Tuning a helical minibinder against an Arcticibacter MORN repeat protein

Our target is a MORN repeat protein from Arcticibacter, or possibly one domain of it: MKIKPLHLIVLCLLTASCRTNQFKDNLRHGRWVYKDSTSNDLLISKGRYRGGNEIGKWKHYNNGVLFRLEKFKGDRAKVVNYYPDQTVESLGTTGLDRSAEMIHWYYDGKWKFYSEDGKLDSIKIFNKGELVSAARAVE

Our starting minibinder has 69 residues: MSAREEVKKLFEEFLEEKAKEGVPPKEALKLLNEFVEEKKEEMPGITHFMKDLIGNFYEFYQKIKEKLK

Computed backbone of the complex, before any changes:
Amino acid sequence: MKIKPLHLIVLCLLTASCRTNQFKDNLRHGRWVYKDSTSNDLLISKGRYRGGNEIGKWKHYNNGVLFRLEKFKGDRAKVVNYYPDQTVESLGTTGLDRSAEMIHWYYDGKWKFYSEDGKLDSIKIFNKGELVSAARAVE
Amino acid sequence: MSAREEVKKLFEEFLEEKAKEGVPPKEALKLLNEFVEEKKEEMPGITHFMKDLIGNFYEFYQKIKEKLK
Repeated sequence: MKIKPLHLIVLCLLTASCRTNQFKDNLRHGRWVYKDSTSNDLLISKGRYRGGNEIGKWKHYNNGVLFRLEKFKGDRAKVVNYYPDQTVESLGTTGLDRSAEMIHWYYDGKWKFYSEDGKLDSIKIFNKGELVSAARAVE
Repeated sequence: MSAREEVKKLFEEFLEEKAKEGVPPKEALKLLNEFVEEKKEEMPGITHFMKDLIGNFYEFYQKIKEKLK
């Protein structure tokens, strides 16, 4: 059975003590937990909203294993992505484009990409999602 | 295939279709956003996984277009 977001909200309201997945003035507010299934895995995303916008720390899991941490400050976030063994895969900053035509979270500034052995593999510089330079760390 | 990779594949297939149609990058990004909005009905957290793809969208779409040449 597919459950639309509205049906999920109604279910939470009926429990009267639900502390997640709430709306205030028709905007997402407070602690939110997303649980989405694919054919083999469970994806979980959790964090907080204020006025429909992500705030603070957001954590993203694949089968209980953290693969991304985001720390939001306004329309920007500092991001760390992890390999399954919890070593850093990549890190950098995202920004949000709220233009009337689209919503776009883009890579911005310096992004560092690492190999699983922990060595820096490459650095890429983005300008609002567009790659402007890249350099590999050659041994 | 992990769920992270399955979601990426879904978006890759969508974008391959747009690249075959010759859709310019900005328009393809707009269409991808509309596609994601539709998918939120079935997978509410999908926007968080699209950030893996969309963050370097232009490089990714260019690579798809190069594969089709």

The site is mostly strands, with some flanking loops. It offers hydrophobic and aromatic side chains, such as Leu43, Phe67 and Tyr107, among charged ones, such as Asp36, Arg68 and Lys124. The binder has three helices, and the third makes most of the contacts. Nothing here is measured; every structure and effect is a prediction. Each step changes the incumbent, meaning the best binder so far.

We begin with p.Asp52Val. Asp52, in helix 3, forms a salt bridge with the target's Arg68. Per the model, the change probably enhances recognition of the target. Valine rests against the target's His60 and Arg68, while helix 1 adjusts its contacts. Nonpolar contact may make up for the lost charge pair. This variant becomes the incumbent.

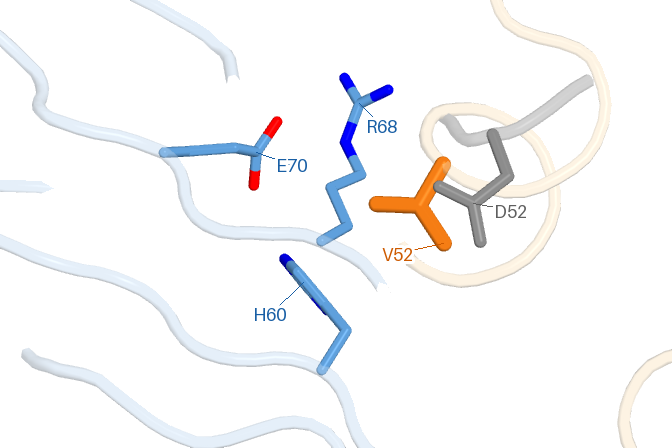
The p.Asp52Val change near target His60, Arg68 and Glu70, with the old side chain gray, the new one orange and target residues blue. These views use one predicted model apiece and draw its polar contacts as dashes; the discussion ignores those that don't recur across predictions.

Next is p.Glu34Lys/p.Val52Asp. Glu34, in helix 2, has no lasting partner on the target, and Val52 meets target His60 and Arg68. I'd call this pair a predicted loser for binding. Lys34 finds no partner either, while Asp52 restores the salt bridge and helix 1 largely reverts. Undoing the previous gain may be explanation enough. We keep the incumbent.

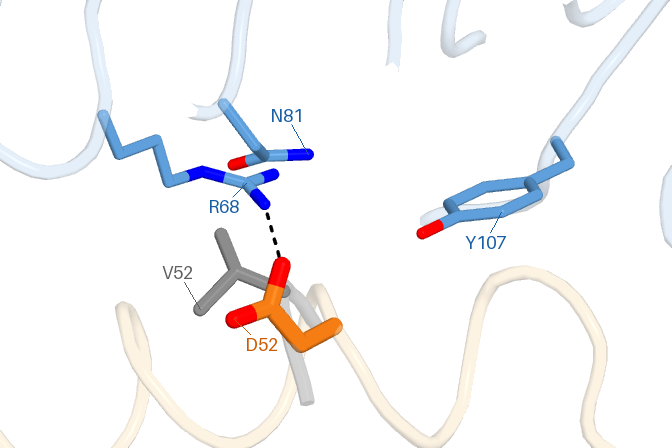
The p.Val52Asp change beside target Arg68, Asn81 and Tyr107.

Now take p.Val36Ile, at a helix 2 position that makes no consistent contact with the target. The variant's predicted binding underperforms the incumbent's. Isoleucine does not engage the target either, so the contacts offer no explanation. Valine stays.

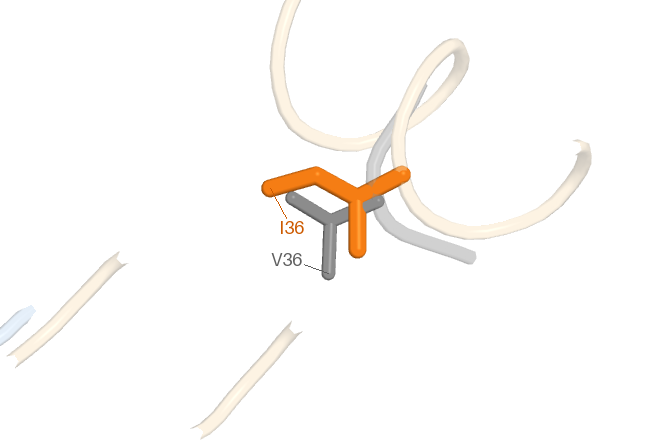
The p.Val36Ile change, with no target residue near enough to draw.

Consider p.Ala3Asn/p.Lys51Leu. Ala3, in helix 1, nestles against target Asp41, Leu42 and Leu43, with a backbone hydrogen bond to Asp41. Lys51, in helix 3, pairs with target Glu54 and leans on Trp105. Per the model, these changes probably impair recognition severely, and we discard them. No reliable docked arrangement emerges. Asparagine might crowd a snug spot, and leucine removes a charge, but we cannot separate the two.

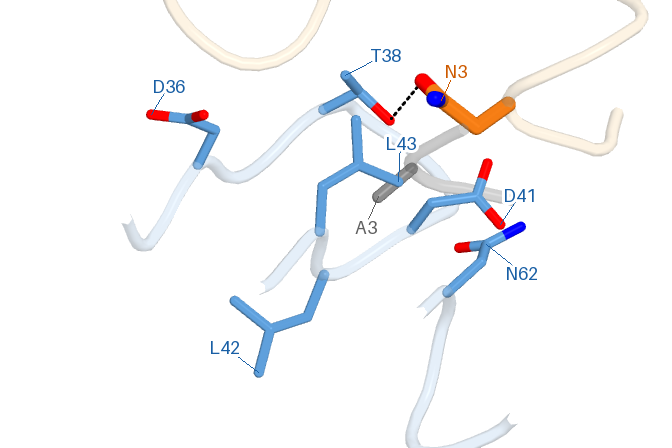
The p.Ala3Asn change among target Asp41, Leu42, Leu43 and Asn62.

With p.Ser2Thr/p.Lys51Pro, we change that same lysine, along with a serine before helix 1 that grazes target Asp41 and Asn62. I'd call this neutral for predicted binding, so the incumbent stands. Thr2 remains peripheral, while Pro51 loses the salt bridge and only brushes target Trp105. That bridge therefore seems dispensable here, which casts some suspicion on Asn3 in the previous step.

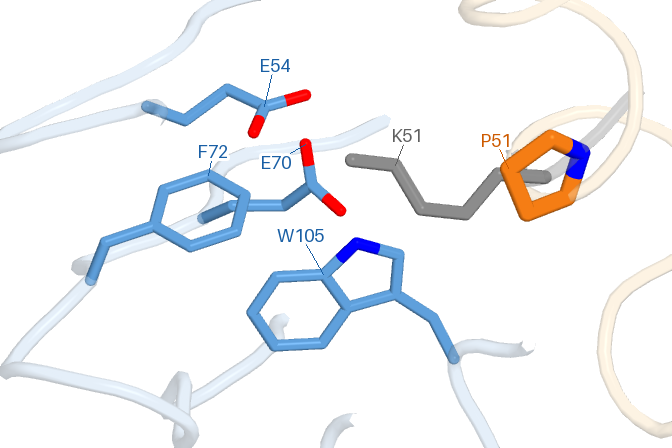
The p.Lys51Pro change near target Glu54, Glu70, Phe72 and Trp105.

Then comes p.Pro44Lys. Pro44, at the start of helix 3, lightly touches target Arg28 and Tyr34. The variant's modelled binding parallels the incumbent's. Lysine merely skims Tyr34, suggesting that neither side chain contributes much in this pose. We retain proline.

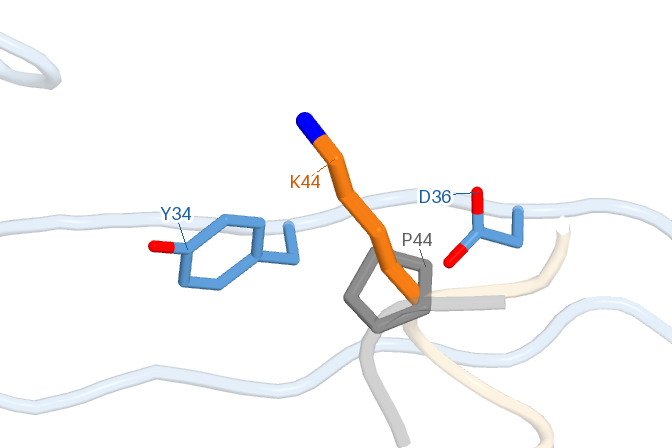
The p.Pro44Lys change beside target Tyr34 and Asp36.

In p.Glu6Tyr/p.Leu29Val, the helix 1 glutamate lies against target Thr38, and the helix 2 leucine against Met102 and His104. Per the model, the pair probably impairs recognition. Tyr6 still meets Thr38, but Val29 reaches only His104. The shorter side chain may leave a gap at Met102, though the tyrosine could also matter. Neither is kept.

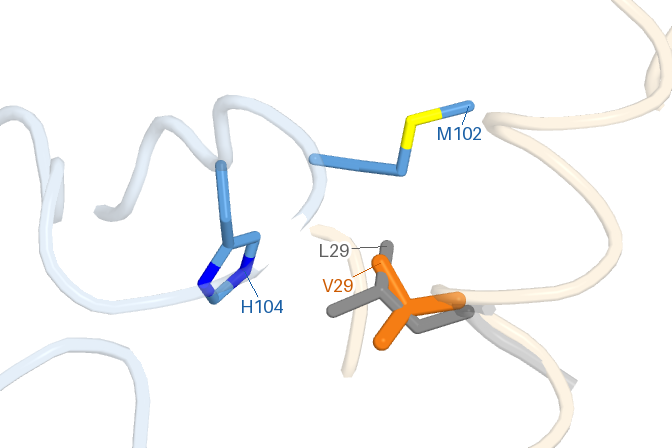
The p.Leu29Val change near target Met102 and His104.

Let's try p.Ser2Leu/p.Phe49Asn. Ser2 skims target Asp41 and Asn62, while Phe49, in helix 3, covers Tyr34, Lys35, Asp36 and Leu43. I'd call this a loser for predicted binding, and we set it aside. Leu2 touches little, and Asn49 trades the ring's contacts for a hydrogen bond to target Asp36. That is plausibly poor payment for the lost hydrophobic surface.

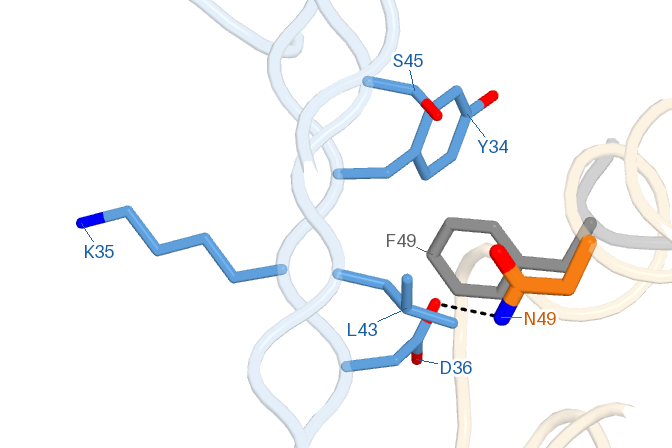
The p.Phe49Asn change among target Tyr34, Asp36 and Leu43.

We turn to p.Gly45Phe/p.Val52Asp, both in helix 3. Gly45 grazes target Tyr34, and Val52 sits against His60 and Arg68. The variant's predicted binding outperforms the incumbent's, and it takes over. The pose shifts: Phe45 settles onto target Thr38 and Leu43, Asp52 lies against Arg68, and the binder's His48 hydrogen-bonds to target Asp36. Since aspartate fared worse than valine earlier, I suspect the new ring drives the gain, although it is not tested alone.

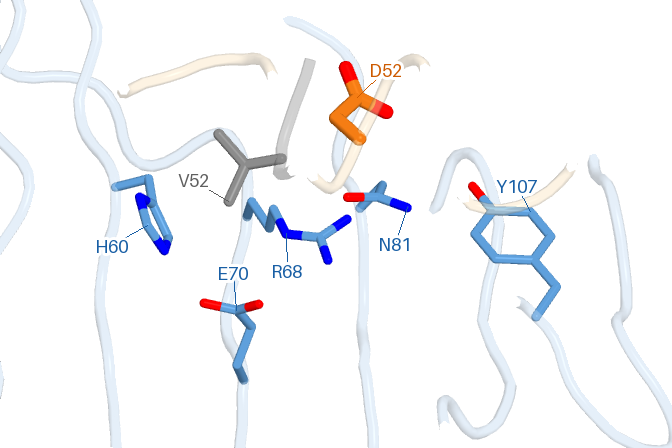
The p.Val52Asp change near target His60, Arg68 and Tyr107.

Now for p.Ile54Ala/p.Lys65Leu, again in helix 3. Ile54 touches target His104 and hydrogen-bonds to it through the backbone, whereas Lys65 has no regular target partner. Per the model, the pair probably impairs recognition sharply. The binder has no dependable placement, so there are no new contacts to interpret, and either change could be responsible. The incumbent stays.

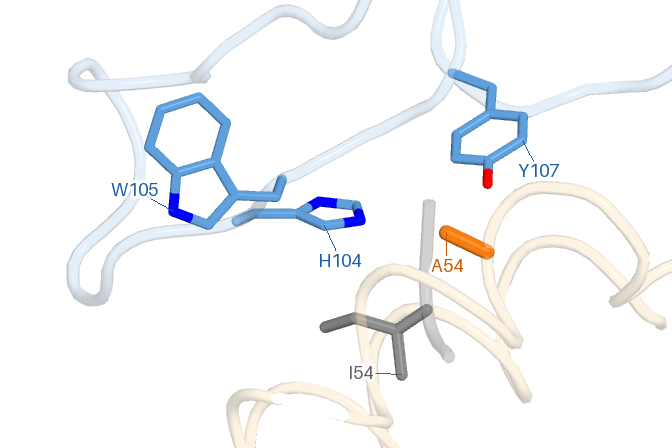
The p.Ile54Ala change near target His104, Trp105 and Tyr107.

The step p.Ile54Leu/p.Phe60Tyr revisits that isoleucine beside target His104 and adds a helix 3 position with no stable target contact. I'd call it a predicted winner for binding, and both changes carry forward. Leu54 keeps only the backbone hydrogen bond, Tyr60 does not engage the target, and the binder's Met1 gains a backbone hydrogen bond to target Asn40. These small differences do not clearly explain the gain.

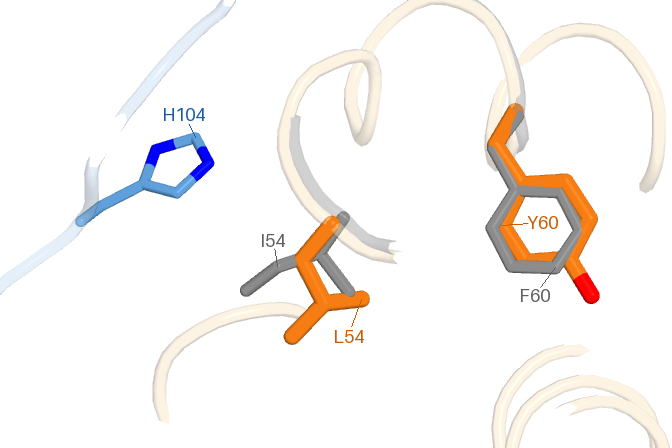
The p.Ile54Leu/p.Phe60Tyr changes, with target His104 drawn.

Next we have p.Val36Ile/p.Leu54Ala. Val36 still lacks a target partner, and Leu54 has its backbone bond to target His104. The variant's computed binding outperforms the incumbent's, so we adopt it. Ile36 makes no lasting contact and Ala54 just brushes His104, but the binder's Asp52 now forms a salt bridge with target Arg68 and a hydrogen bond to Tyr107. Perhaps helix 3 seats differently. Both changes appeared in losing variants earlier, so their effects seem to depend on the surrounding sequence.

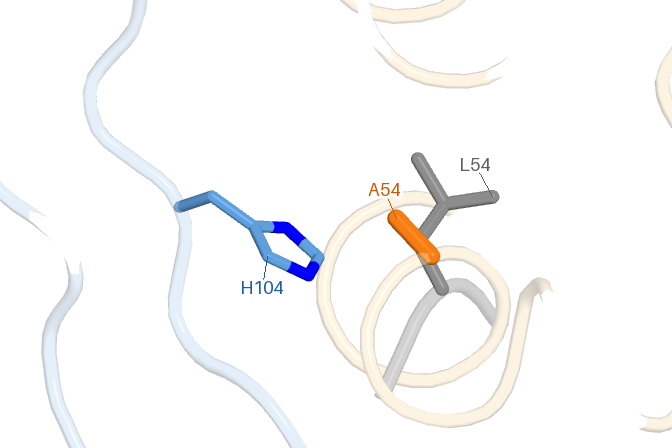
The p.Leu54Ala change beside target His104.

Consider p.Arg4Tyr/p.Lys30Tyr. Arg4, in helix 1, grazes target Phe67, and Lys30, in helix 2, lies along Glu101. Per the model, this probably impairs recognition greatly, and we drop it. No trustworthy complex is predicted. The bulky rings may fit badly, or the lost positive charges may matter.

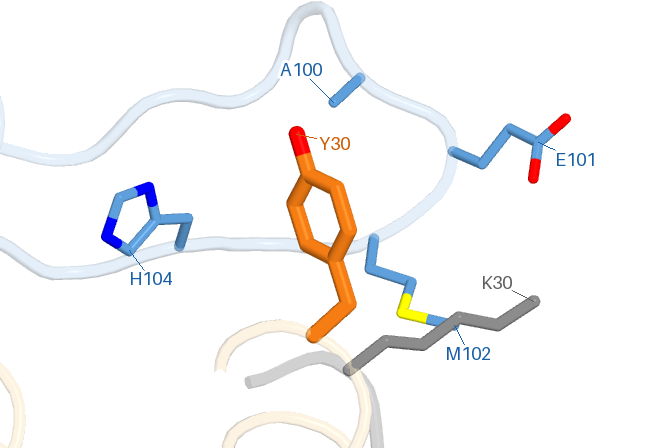
The p.Lys30Tyr change near target Glu101, Met102 and His104.

Here is p.Glu59Met. Glu59, in helix 3, rests against target Lys124 and Leu131 and forms a salt bridge with the lysine. I'd call this a heavy loser for predicted binding. Methionine touches both residues but cannot pair with the charge. Because this change comes alone, it points strongly to the salt bridge. Glutamate stays.

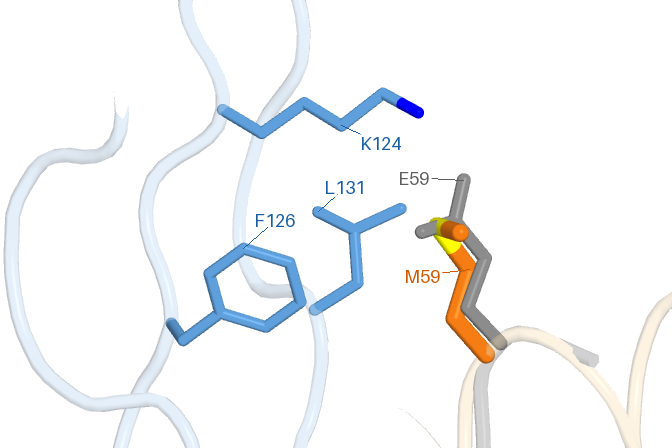
The p.Glu59Met change near target Lys124, Phe126 and Leu131.

In p.Asn33Met/p.Phe45Thr, the helix 2 asparagine meets target Met102, and Phe45 covers Thr38 and Leu43. The variant's predicted binding falls far below the incumbent's, so neither change is kept. Met33 additionally reaches target His104, and Thr45 touches Tyr34 through Asp36, Leu43 and Ile44. But the pose moves, and the binder's His48 loses its hydrogen bond to target Asp36. The ring may have been holding that arrangement in place.

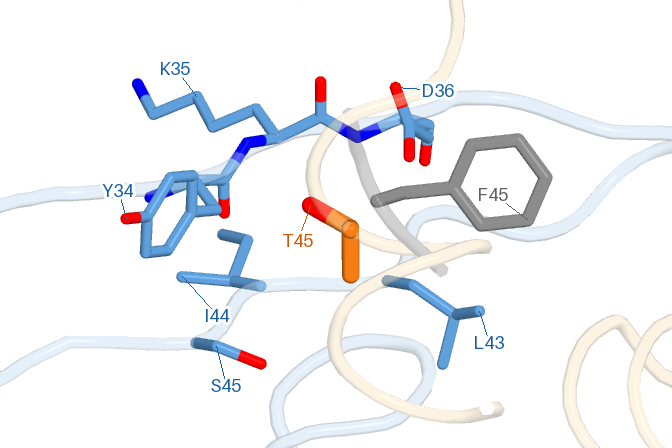
The p.Phe45Thr change among target Tyr34, Asp36, Leu43 and Ile44.

Now take p.Arg4Lys/p.Phe49Trp. Arg4 brushes target Phe67, and Phe49 lies against Leu43 and Phe67. Per the model, the pair probably impairs recognition badly, leaving the incumbent in place. Lys4 gains a salt bridge with target Glu89, while Trp49 keeps Phe67 but exchanges Leu43 for Arg68. The binder's Phe45 loses target Thr38, and its His48 loses the bond to Asp36. The larger ring may be unsettling its neighbors.

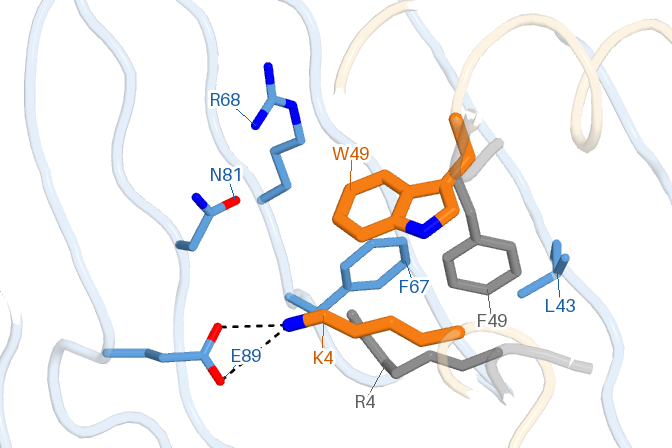
The p.Arg4Lys/p.Phe49Trp changes near target Leu43, Phe67, Arg68 and Glu89.

The best design overall is thus the one from the p.Val36Ile/p.Leu54Ala step: MSAREEVKKLFEEFLEEKAKEGVPPKEALKLLNEFIEEKKEEMPFITHFMKDLAGNFYEYYQKIKEKLK

Relative to the start, it carries p.Val36Ile/p.Gly45Phe/p.Ile54Ala/p.Phe60Tyr. Its interface is confidently modelled, and its predicted binding is far better.

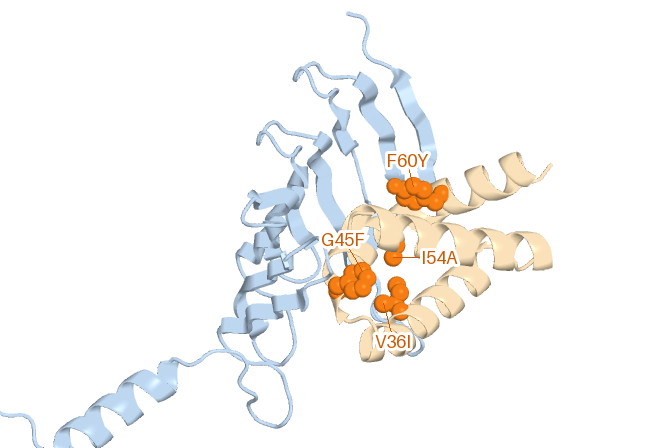
The final complex, with the target pale blue, the binder pale orange and side chains that differ from the start as orange spheres.

So what does this target want? The predictions favor a binder whose third helix carries the interface, with phenylalanines at 45 and 49 over target Leu43, His48 bonded to target Asp36, and an acidic residue at 59 facing target Lys124. In the final pose, Asp52 engages target Arg68 and Tyr107, though valine did better in the starting context. From the other helices, the predictions tentatively favor a small residue at 3, leucine at 29 against target Met102, and lysine at 30 beside target Glu101.

Positions 44 and 51 look tolerant, at least in the earlier pose, and position 54 need not be large. The clearest thing to avoid is losing the charge at 59. On the less certain evidence of paired changes, the predictions also disfavor small polar residues at 45 or 49, tryptophan at 49, and tyrosines together at 4 and 30.